# An antibody Fv against Anaplasma ribosomal protein uL29

A phenylalanine on a helical surface, with isoleucines beside it and charged residues at either end, was the most distinctive residue of this site. The target was large ribosomal subunit protein uL29 from Anaplasma, and the binder was an antibody Fv. All structures and binding outcomes here came from computation, with nothing measured.

Target sequence: MSTVAEMEKKSSKELSERLAALRRDLIEHIFESKSGGVVNAARRSVIKKEIARVLTVLSLRKIRGENV

Starting Fv: VH: QVQLVQSGGEVKKPGASVKVSCKASGYTFGDHYISWVRQAPGQGLEWMGWIRPSKGTTNYEQKFQGRVTMTTDTSTGTAYMELRSLTSDDTAVYYCARAFTYYDDSDQHNIMDVWGQGTTVTVSS VL: DIQLTQSPDSLAVSLGERATINCKSSQSLFDSYYGIYLLAWYQQKPGQPPKLLIYWASKRYSGVPDRFSGSGSGTDFTLTISSLQAEDVAVYYCQQDKGGSITFGGGTKVDIK

Predicted structure:
């Protein structure tokens, strides 16, 4: 997935759209696993970590007074 | 394979209660909510409420609040719905359904992916 | 409470032709946290329980033929059967779960013309 440095190049609008897409991917994965699909704990962890990175960048921009 | 098997049909008099069972198999019972939905003859679907087996938490539709009790027995993987003070308006097929939710206790995102065969309850005077 | 209005109440469609079913909600069904619409479609054949077809307005459930598709946004949603088969004769229901209380549309009966 993207590094924090690569995320810092994206607009807050782009990051917010990515955040929603990552959250959708996460619940889709959870739904598939609970519906009898294959559980992939490594993929779930990767998605959760990427969500955390996006939220960190957006939070730092708010602290710096940037538009989010 | 995931299956929900309900108890057999019942005939009741007004004022009585009915308790419908729903035995789940083929998945970890605590991983999903159980929703109850009824359908009067020739009518559409009416949601009654759900129960979260892992915590026993329930959410009842306002129309049924005070008349319905939903419970589970996790040792047998069985959900129960009891409806009290029956009237002829309660004549319907009662379904249990396995429901997935994306949030904790306050979540309402209910996708009902596996349904029981239905239990016909007839209330006649 | 969020009301769902389905149209039409019934339709007859020739085998192999397109069937279109509409569902209108009284409020937006958008969940901005997940970027999804909280609308599902169910099929109910005579004497059978409902079966899930579509969730999140447009996502096809596992095992559902690709002739079934869902679309729409906000308050206006559509279920499309691109080439009607004999086994598609059923009543179709939309369902929302955004508000604290789950509601269904009134149903649309699909028959072969």
């Amino acid at each position: 997935m993207s590094t924090v440095a690569e995320m810092e190049k994206k607009s807050s609008k782009e990051l917010s759209e990515r955040l929603a897409a990552l959250r959708r991917d996460l619940i889709e994965h959870i739904f598939e696993s609970k519906s009898g699909g294959v559980v992939n704990a490594a993929r779930r962890s990767v998605i959760k970590k990427e969500i955390a990175r996006v939220l960190t960048v957006l939070s730092l921009r708010k602290i710096r007074g940037e538009n989010v | 394979q995931v299956q929900l098997v309900q108890s057999g049909g019942e005939v009741k008099k007004p004022g009585a209660s009915v308790k419908v069972s729903c035995k789940a198999s083929g998945y970890t019972f605590g991983d999903h909510y159980i929703s109850w939905v009824r359908q009067a003859p020739g009518q559409g679907l009416e949601w009654m409420g759900w129960i979260r087996p892992s915590k026993g938490t329930t959410n009842y539709e306002q129309k049924f609040q005070g008349r319905v009790t939903m419970t589970t027995d996790t040792s047998t993987g069985t959900a129960y719905m009891e409806l009290r003070s029956l009237t002829s308006d309660d004549t319907a097929v009662y379904y249990c359904a396995r429901a997935f939710t994306y949030y904790d206790d306050s979540d309402q995102h209910n996708i009902m992916d596996v349904w029981g065969q239905g239990t016909t309850v007839t209330v006649s005077s | 409470d969020i009301q769902l209005t389905q149209s039409p109440d019934s339709l007859a469609v020739s085998l192999g032709e397109r069937a279109t079913i509409n569902c209108k909600s009284s409020q937006s069904l958008f969940d901005s946290y997940y970027g999804i619409y909280l609308l599902a479609w169910y099929q109910q054949k005579p004497g059978q329980p409902p079966k899930l077809l579509i969730y999140w307005a447009s996502k096809r459930y596992s095992g559902v033929p690709d002739r079934f598709s869902g679309s729409g946004s906000g308050t206006d949603f559509t279920l499309t059967i691109s080439s009607l088969q004999a086994e598609d004769v059923a009543v179709y229901y939309c369902q929302q779960d955004k508000g604290g209380s789950i509601t269904f549309g009134g149903g649309t009966k699909v028959d072969i013309k």

Numbering runs sequentially along each chain, without an antibody numbering scheme. Binder residues are marked heavy or light, and all others belong to the target.

In the starting model, heavy CDR-H3 and light residues in and beside CDR-L2 surrounded F31. Light CDR-L1 lay against R23 and R24, and heavy CDR-H1 met K34. Each round made one replacement in the parent, the best design up to that point.

## 1. Light Y33->E

Light Y33->E gave a poorer predicted binder. The CDR-L1 tyrosine had rested against R23, whereas the glutamate could not be placed with confidence. Although an acid can pair with arginine, it apparently did not make up for the flat ring.

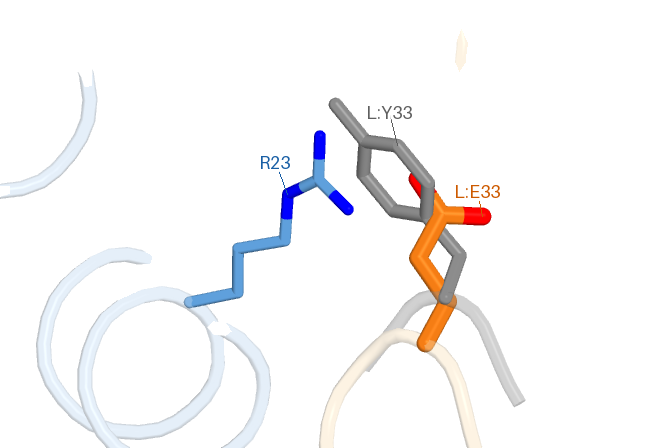
Light Y33->E beside R23, with the old side chain in gray, the new one in orange and target residues in blue. In every panel, a dashed line is a polar contact in that particular model; the discussion ignores those that don't recur across predictions.

## 2. Heavy R98->W

Heavy R98->W was predicted to be tolerated, with no gain to keep. At the base of CDR-H3, arginine had grazed K34 and S35, and tryptophan only grazed K34.

Nearby, heavy F29 reached I30, heavy Y102 reached L26, and heavy D113 traded its hydrogen bond with S35 for a salt bridge with K34. Heavy D31 and H32 lost their contacts with K34, so gains and losses may have cancelled.

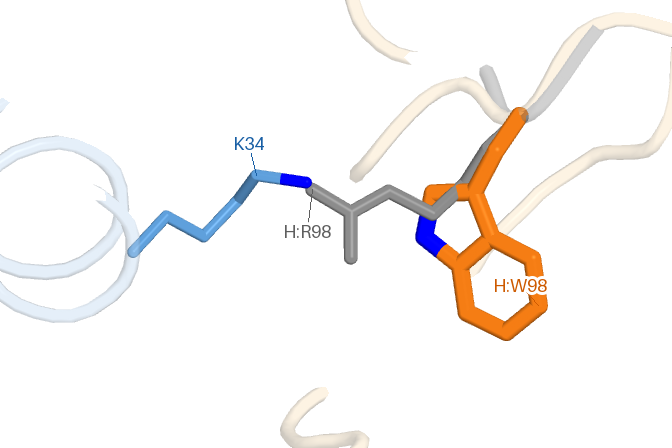
Heavy R98->W near K34, with the old binder laid onto the new pose.

## 3. Light Y34->N

Predicted affinity fell with light Y34->N. This CDR-L1 tyrosine had spanned R23 and I27, while the asparagine's position was uncertain. A short polar side chain probably could not cover both an arginine and a hydrocarbon neighbour.

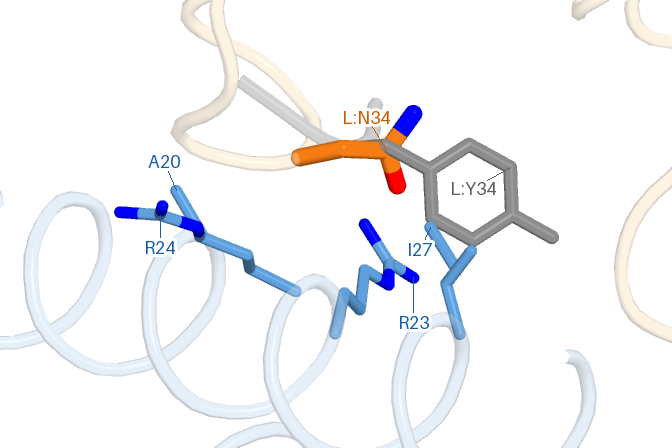
Light Y34->N with A20, R23, R24 and I27.

## 4. Light Y33->P

Light Y33->P came out behind in the prediction. The tyrosine's packing against R23 gave way to an unreliable pose. Proline restricts the backbone, but the lost aromatic face was an explanation it shared with glutamate.

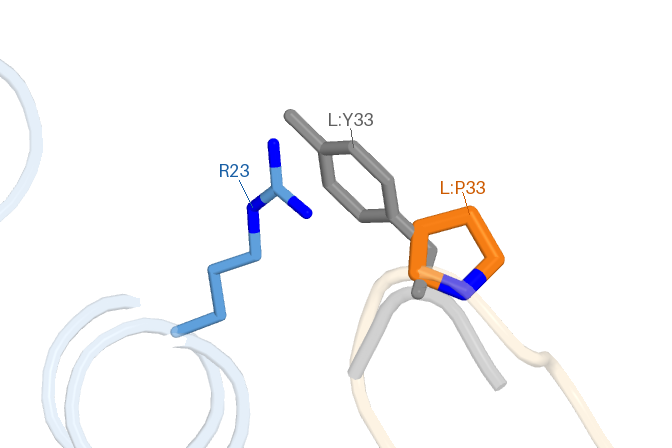
Light Y33->P next to R23.

## 5. Light Y33->V

With light Y33->V, computed binding went down. Again, no dependable pose replaced the tyrosine's contact with R23. An acid, a proline and a small hydrophobe had all fallen short, suggesting that the arginine favored a large ring, perhaps through cation–pi attraction.

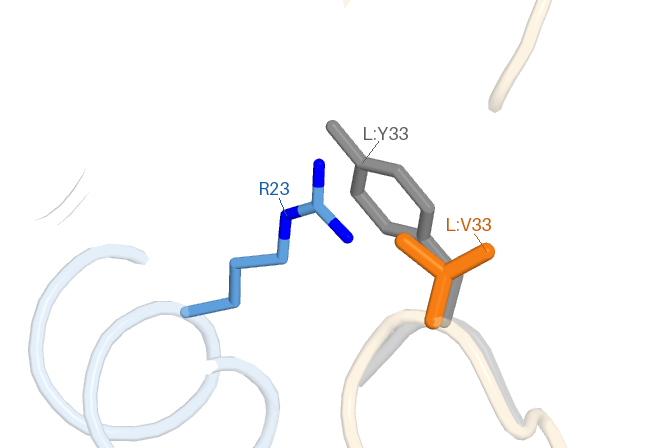
Light Y33->V alongside R23.

## 6. Light K59->L

Light K59->L was predicted to be damaging. The CDR-L2 lysine had lain against E28 and formed a salt bridge with it. Leucine's placement was doubtful, but it offered no charge to pair with the glutamate, which was the likely cost.

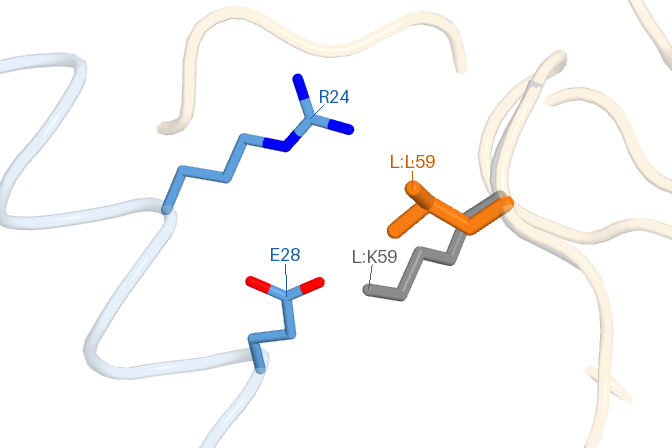
Light K59->L near R24 and E28, with the variant laid onto the earlier design's pose.

## 7. Light Y55->K

Light Y55->K left predicted affinity about level, so the parent stayed. This framework position touched F31 with either side chain, lysine presumably using its hydrocarbon stem. Light W56 added contact with F31 and heavy F100 with I27, while the backbone hydrogen bond between heavy D31 and K34 disappeared. Neighbouring rings may have compensated for the missing tyrosine.

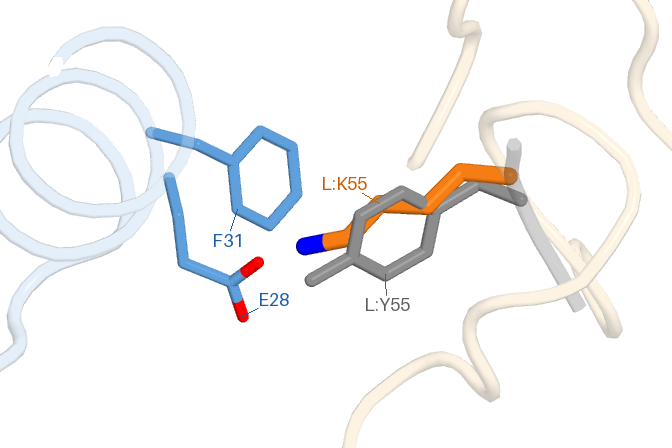
Light Y55->K with E28 and F31.

## 8. Heavy D107->N

Heavy D107->N made a better predicted binder and became the parent. Neither residue at this CDR-H3 position touched the target consistently, so the contacts did not explain the gain. Removing a charge from an acidic loop may have changed its preferred shape.

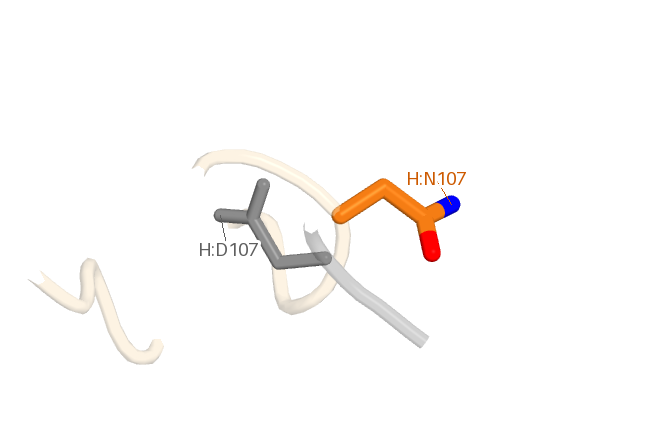
Heavy D107->N, with no target residue close enough to be drawn.

## 9. Heavy D104->W

Computed binding hardly moved with heavy D104->W, which was not kept. The CDR-H3 aspartate had just brushed L26, and the much larger tryptophan found no lasting partner, although heavy D31 gained packing against K34. Extra hydrophobic surface seemed of little use here.

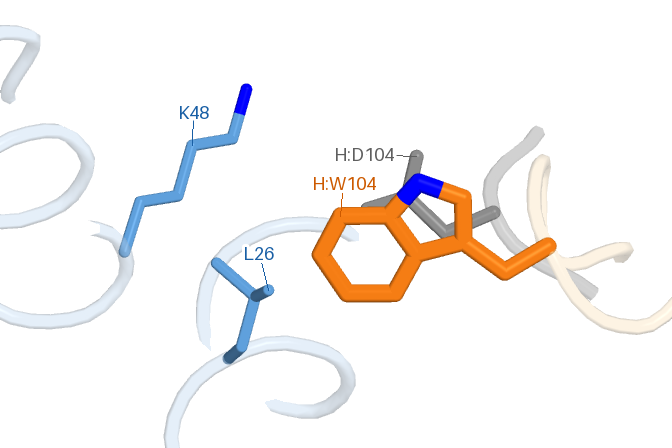
Heavy D104->W with L26 and K48.

## 10. Heavy H32->F

Predicted affinity rose sharply with heavy H32->F, and it joined heavy N107 in the parent. Both rings lay against K34 from CDR-H1, while heavy D31 switched from a backbone hydrogen bond with that lysine to packing against it. The larger, less polar phenylalanine probably suited the lysine's hydrocarbon stem better and may also have attracted its charge.

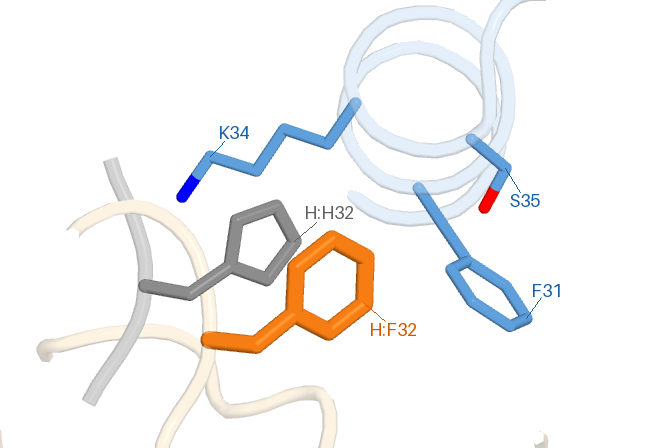
Heavy H32->F with F31, K34 and S35.

## 11. Heavy F100->M

Heavy F100->M produced a much poorer predicted binder. From CDR-H3, phenylalanine had covered I30, F31 and K34, but methionine reached only F31. The return of the backbone hydrogen bond from heavy D31 to K34 did not offset this. A broad, rigid ring apparently bridged the patch in a way a flexible hydrophobic chain could not.

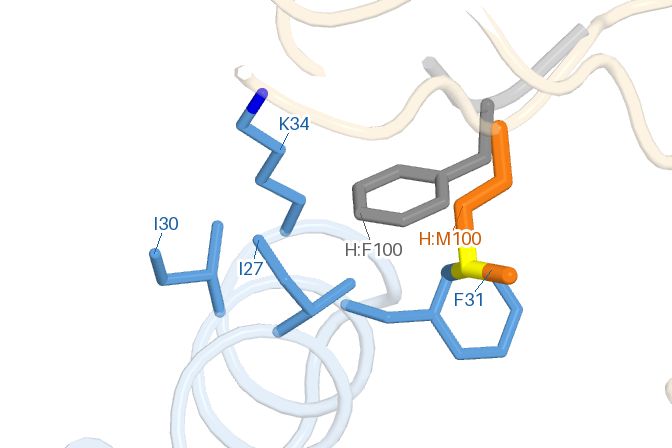
Heavy F100->M among I27, I30, F31 and K34.

## 12. Heavy D113->V

Computed binding dropped steeply with heavy D113->V. In this parent the aspartate lay against F31, as did the valine, and the only contact lost was the packing of heavy D31 on K34. That hardly explained so large a fall. The acid may have supported the base of CDR-H3 or complemented the nearby lysine.

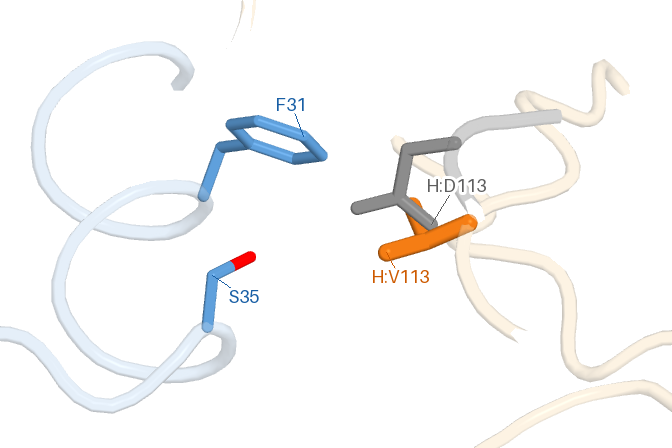
Heavy D113->V beside F31 and S35.

## 13. Light Y34->D

Light Y34->D came out far behind in the prediction. The tyrosine had covered R23 and I27, and the aspartate had no trustworthy pose. As with asparagine, losing the ring was the likely cause, and a charge complementary to the nearby arginines brought no rescue.

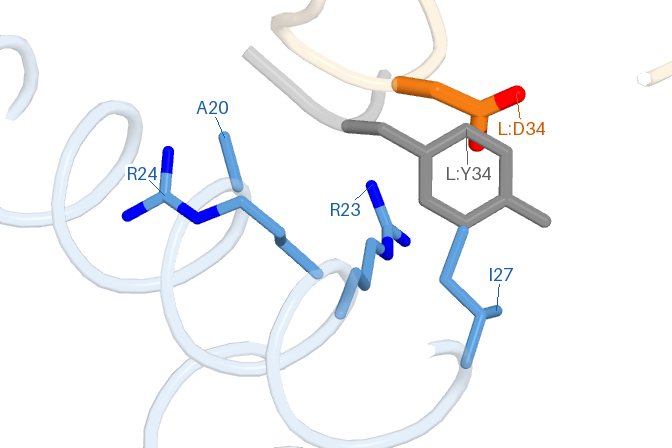
Light Y34->D with A20, R23, R24 and I27, the variant laid onto the earlier design's pose.

## 14. Heavy Y102->F

Heavy Y102->F was predicted to be neutral, and the parent kept its tyrosine. Both CDR-H3 rings rested on I27, suggesting that the hydroxyl added little to this hydrophobic contact.

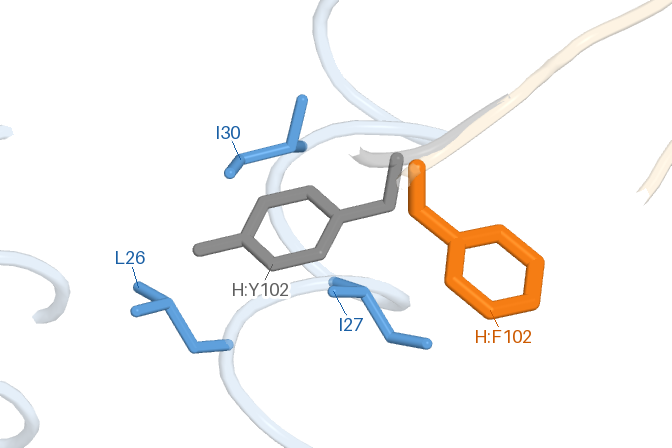
Heavy Y102->F near L26, I27 and I30.

## 15. Heavy S106->E

Heavy S106->E was predicted to be advantageous and was carried forward. Neither serine nor glutamate kept a steady contact from this CDR-H3 position. Elsewhere, light Y34 gained a backbone hydrogen bond with R24, and light Y33 lost a hydrogen bond it had made with R23 in the parent.

The effect was probably indirect. Since removing the adjacent acid at heavy position 107 had also helped, net charge alone was an unlikely explanation.

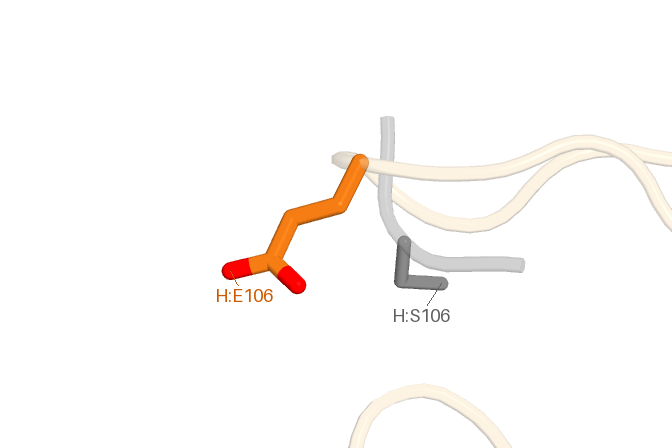
Heavy S106->E, with no target residue near enough to be shown.

## 16. Light Y37->N

Light Y37->N came out about even in the prediction and was not adopted. Neither side chain engaged the target steadily, which probably explained why this CDR-L1 tyrosine could be spared when those facing R23 could not.

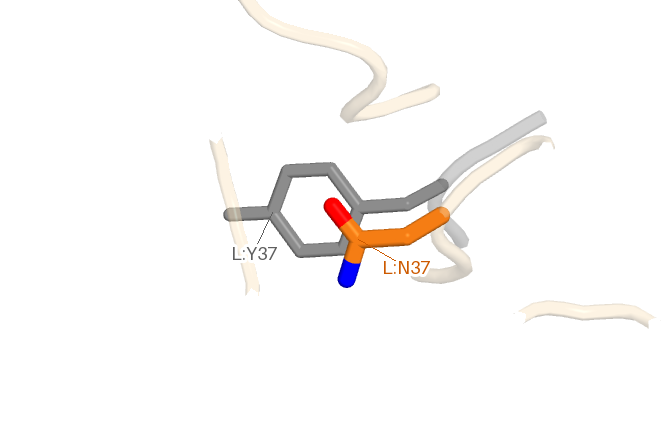
Light Y37->N, with no target residue within drawing distance.

## The resulting design

The best design combined heavy D107->N, H32->F and S106->E with the original light chain. It was a far better predicted binder than the start, although its modelled interface was only moderately confident.

Final Fv: VH: QVQLVQSGGEVKKPGASVKVSCKASGYTFGDFYISWVRQAPGQGLEWMGWIRPSKGTTNYEQKFQGRVTMTTDTSTGTAYMELRSLTSDDTAVYYCARAFTYYDDENQHNIMDVWGQGTTVTVSS VL: DIQLTQSPDSLAVSLGERATINCKSSQSLFDSYYGIYLLAWYQQKPGQPPKLLIYWASKRYSGVPDRFSGSGSGTDFTLTISSLQAEDVAVYYCQQDKGGSITFGGGTKVDIK

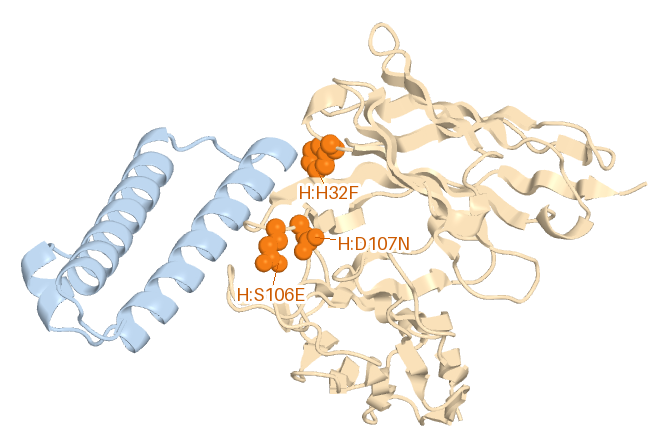
The whole final complex, with the target in pale blue, the binder in pale orange and side chains that differ from the start as orange spheres.

## What the predictions favored

The predictions favored aromatic rings along this helical face, even against its basic residues. Heavy F100 covered I27, I30, F31 and K34 in the final model, and heavy F32 lay against K34. Light Y33 and Y34 met R23, with light Y34 also reaching I27. Heavy position 102 accepted either tyrosine or phenylalanine against I27. Light W56 and Y61 and heavy I111 added packing but were never replaced.

Charge was preferred at particular positions: lysine at light 59 opposite E28, and aspartate at heavy 113 for less certain reasons. Heavy E106 and N107 improved predicted binding without steady target contact, while heavy 98 and 104 and light 37 and 55 tolerated the replacements tried.

The changes to avoid, by these predictions, were trading the rings at light 33, light 34 or heavy 100 for non-aromatic side chains, including acids opposite R23, and putting aliphatic residues in place of light K59 or heavy D113.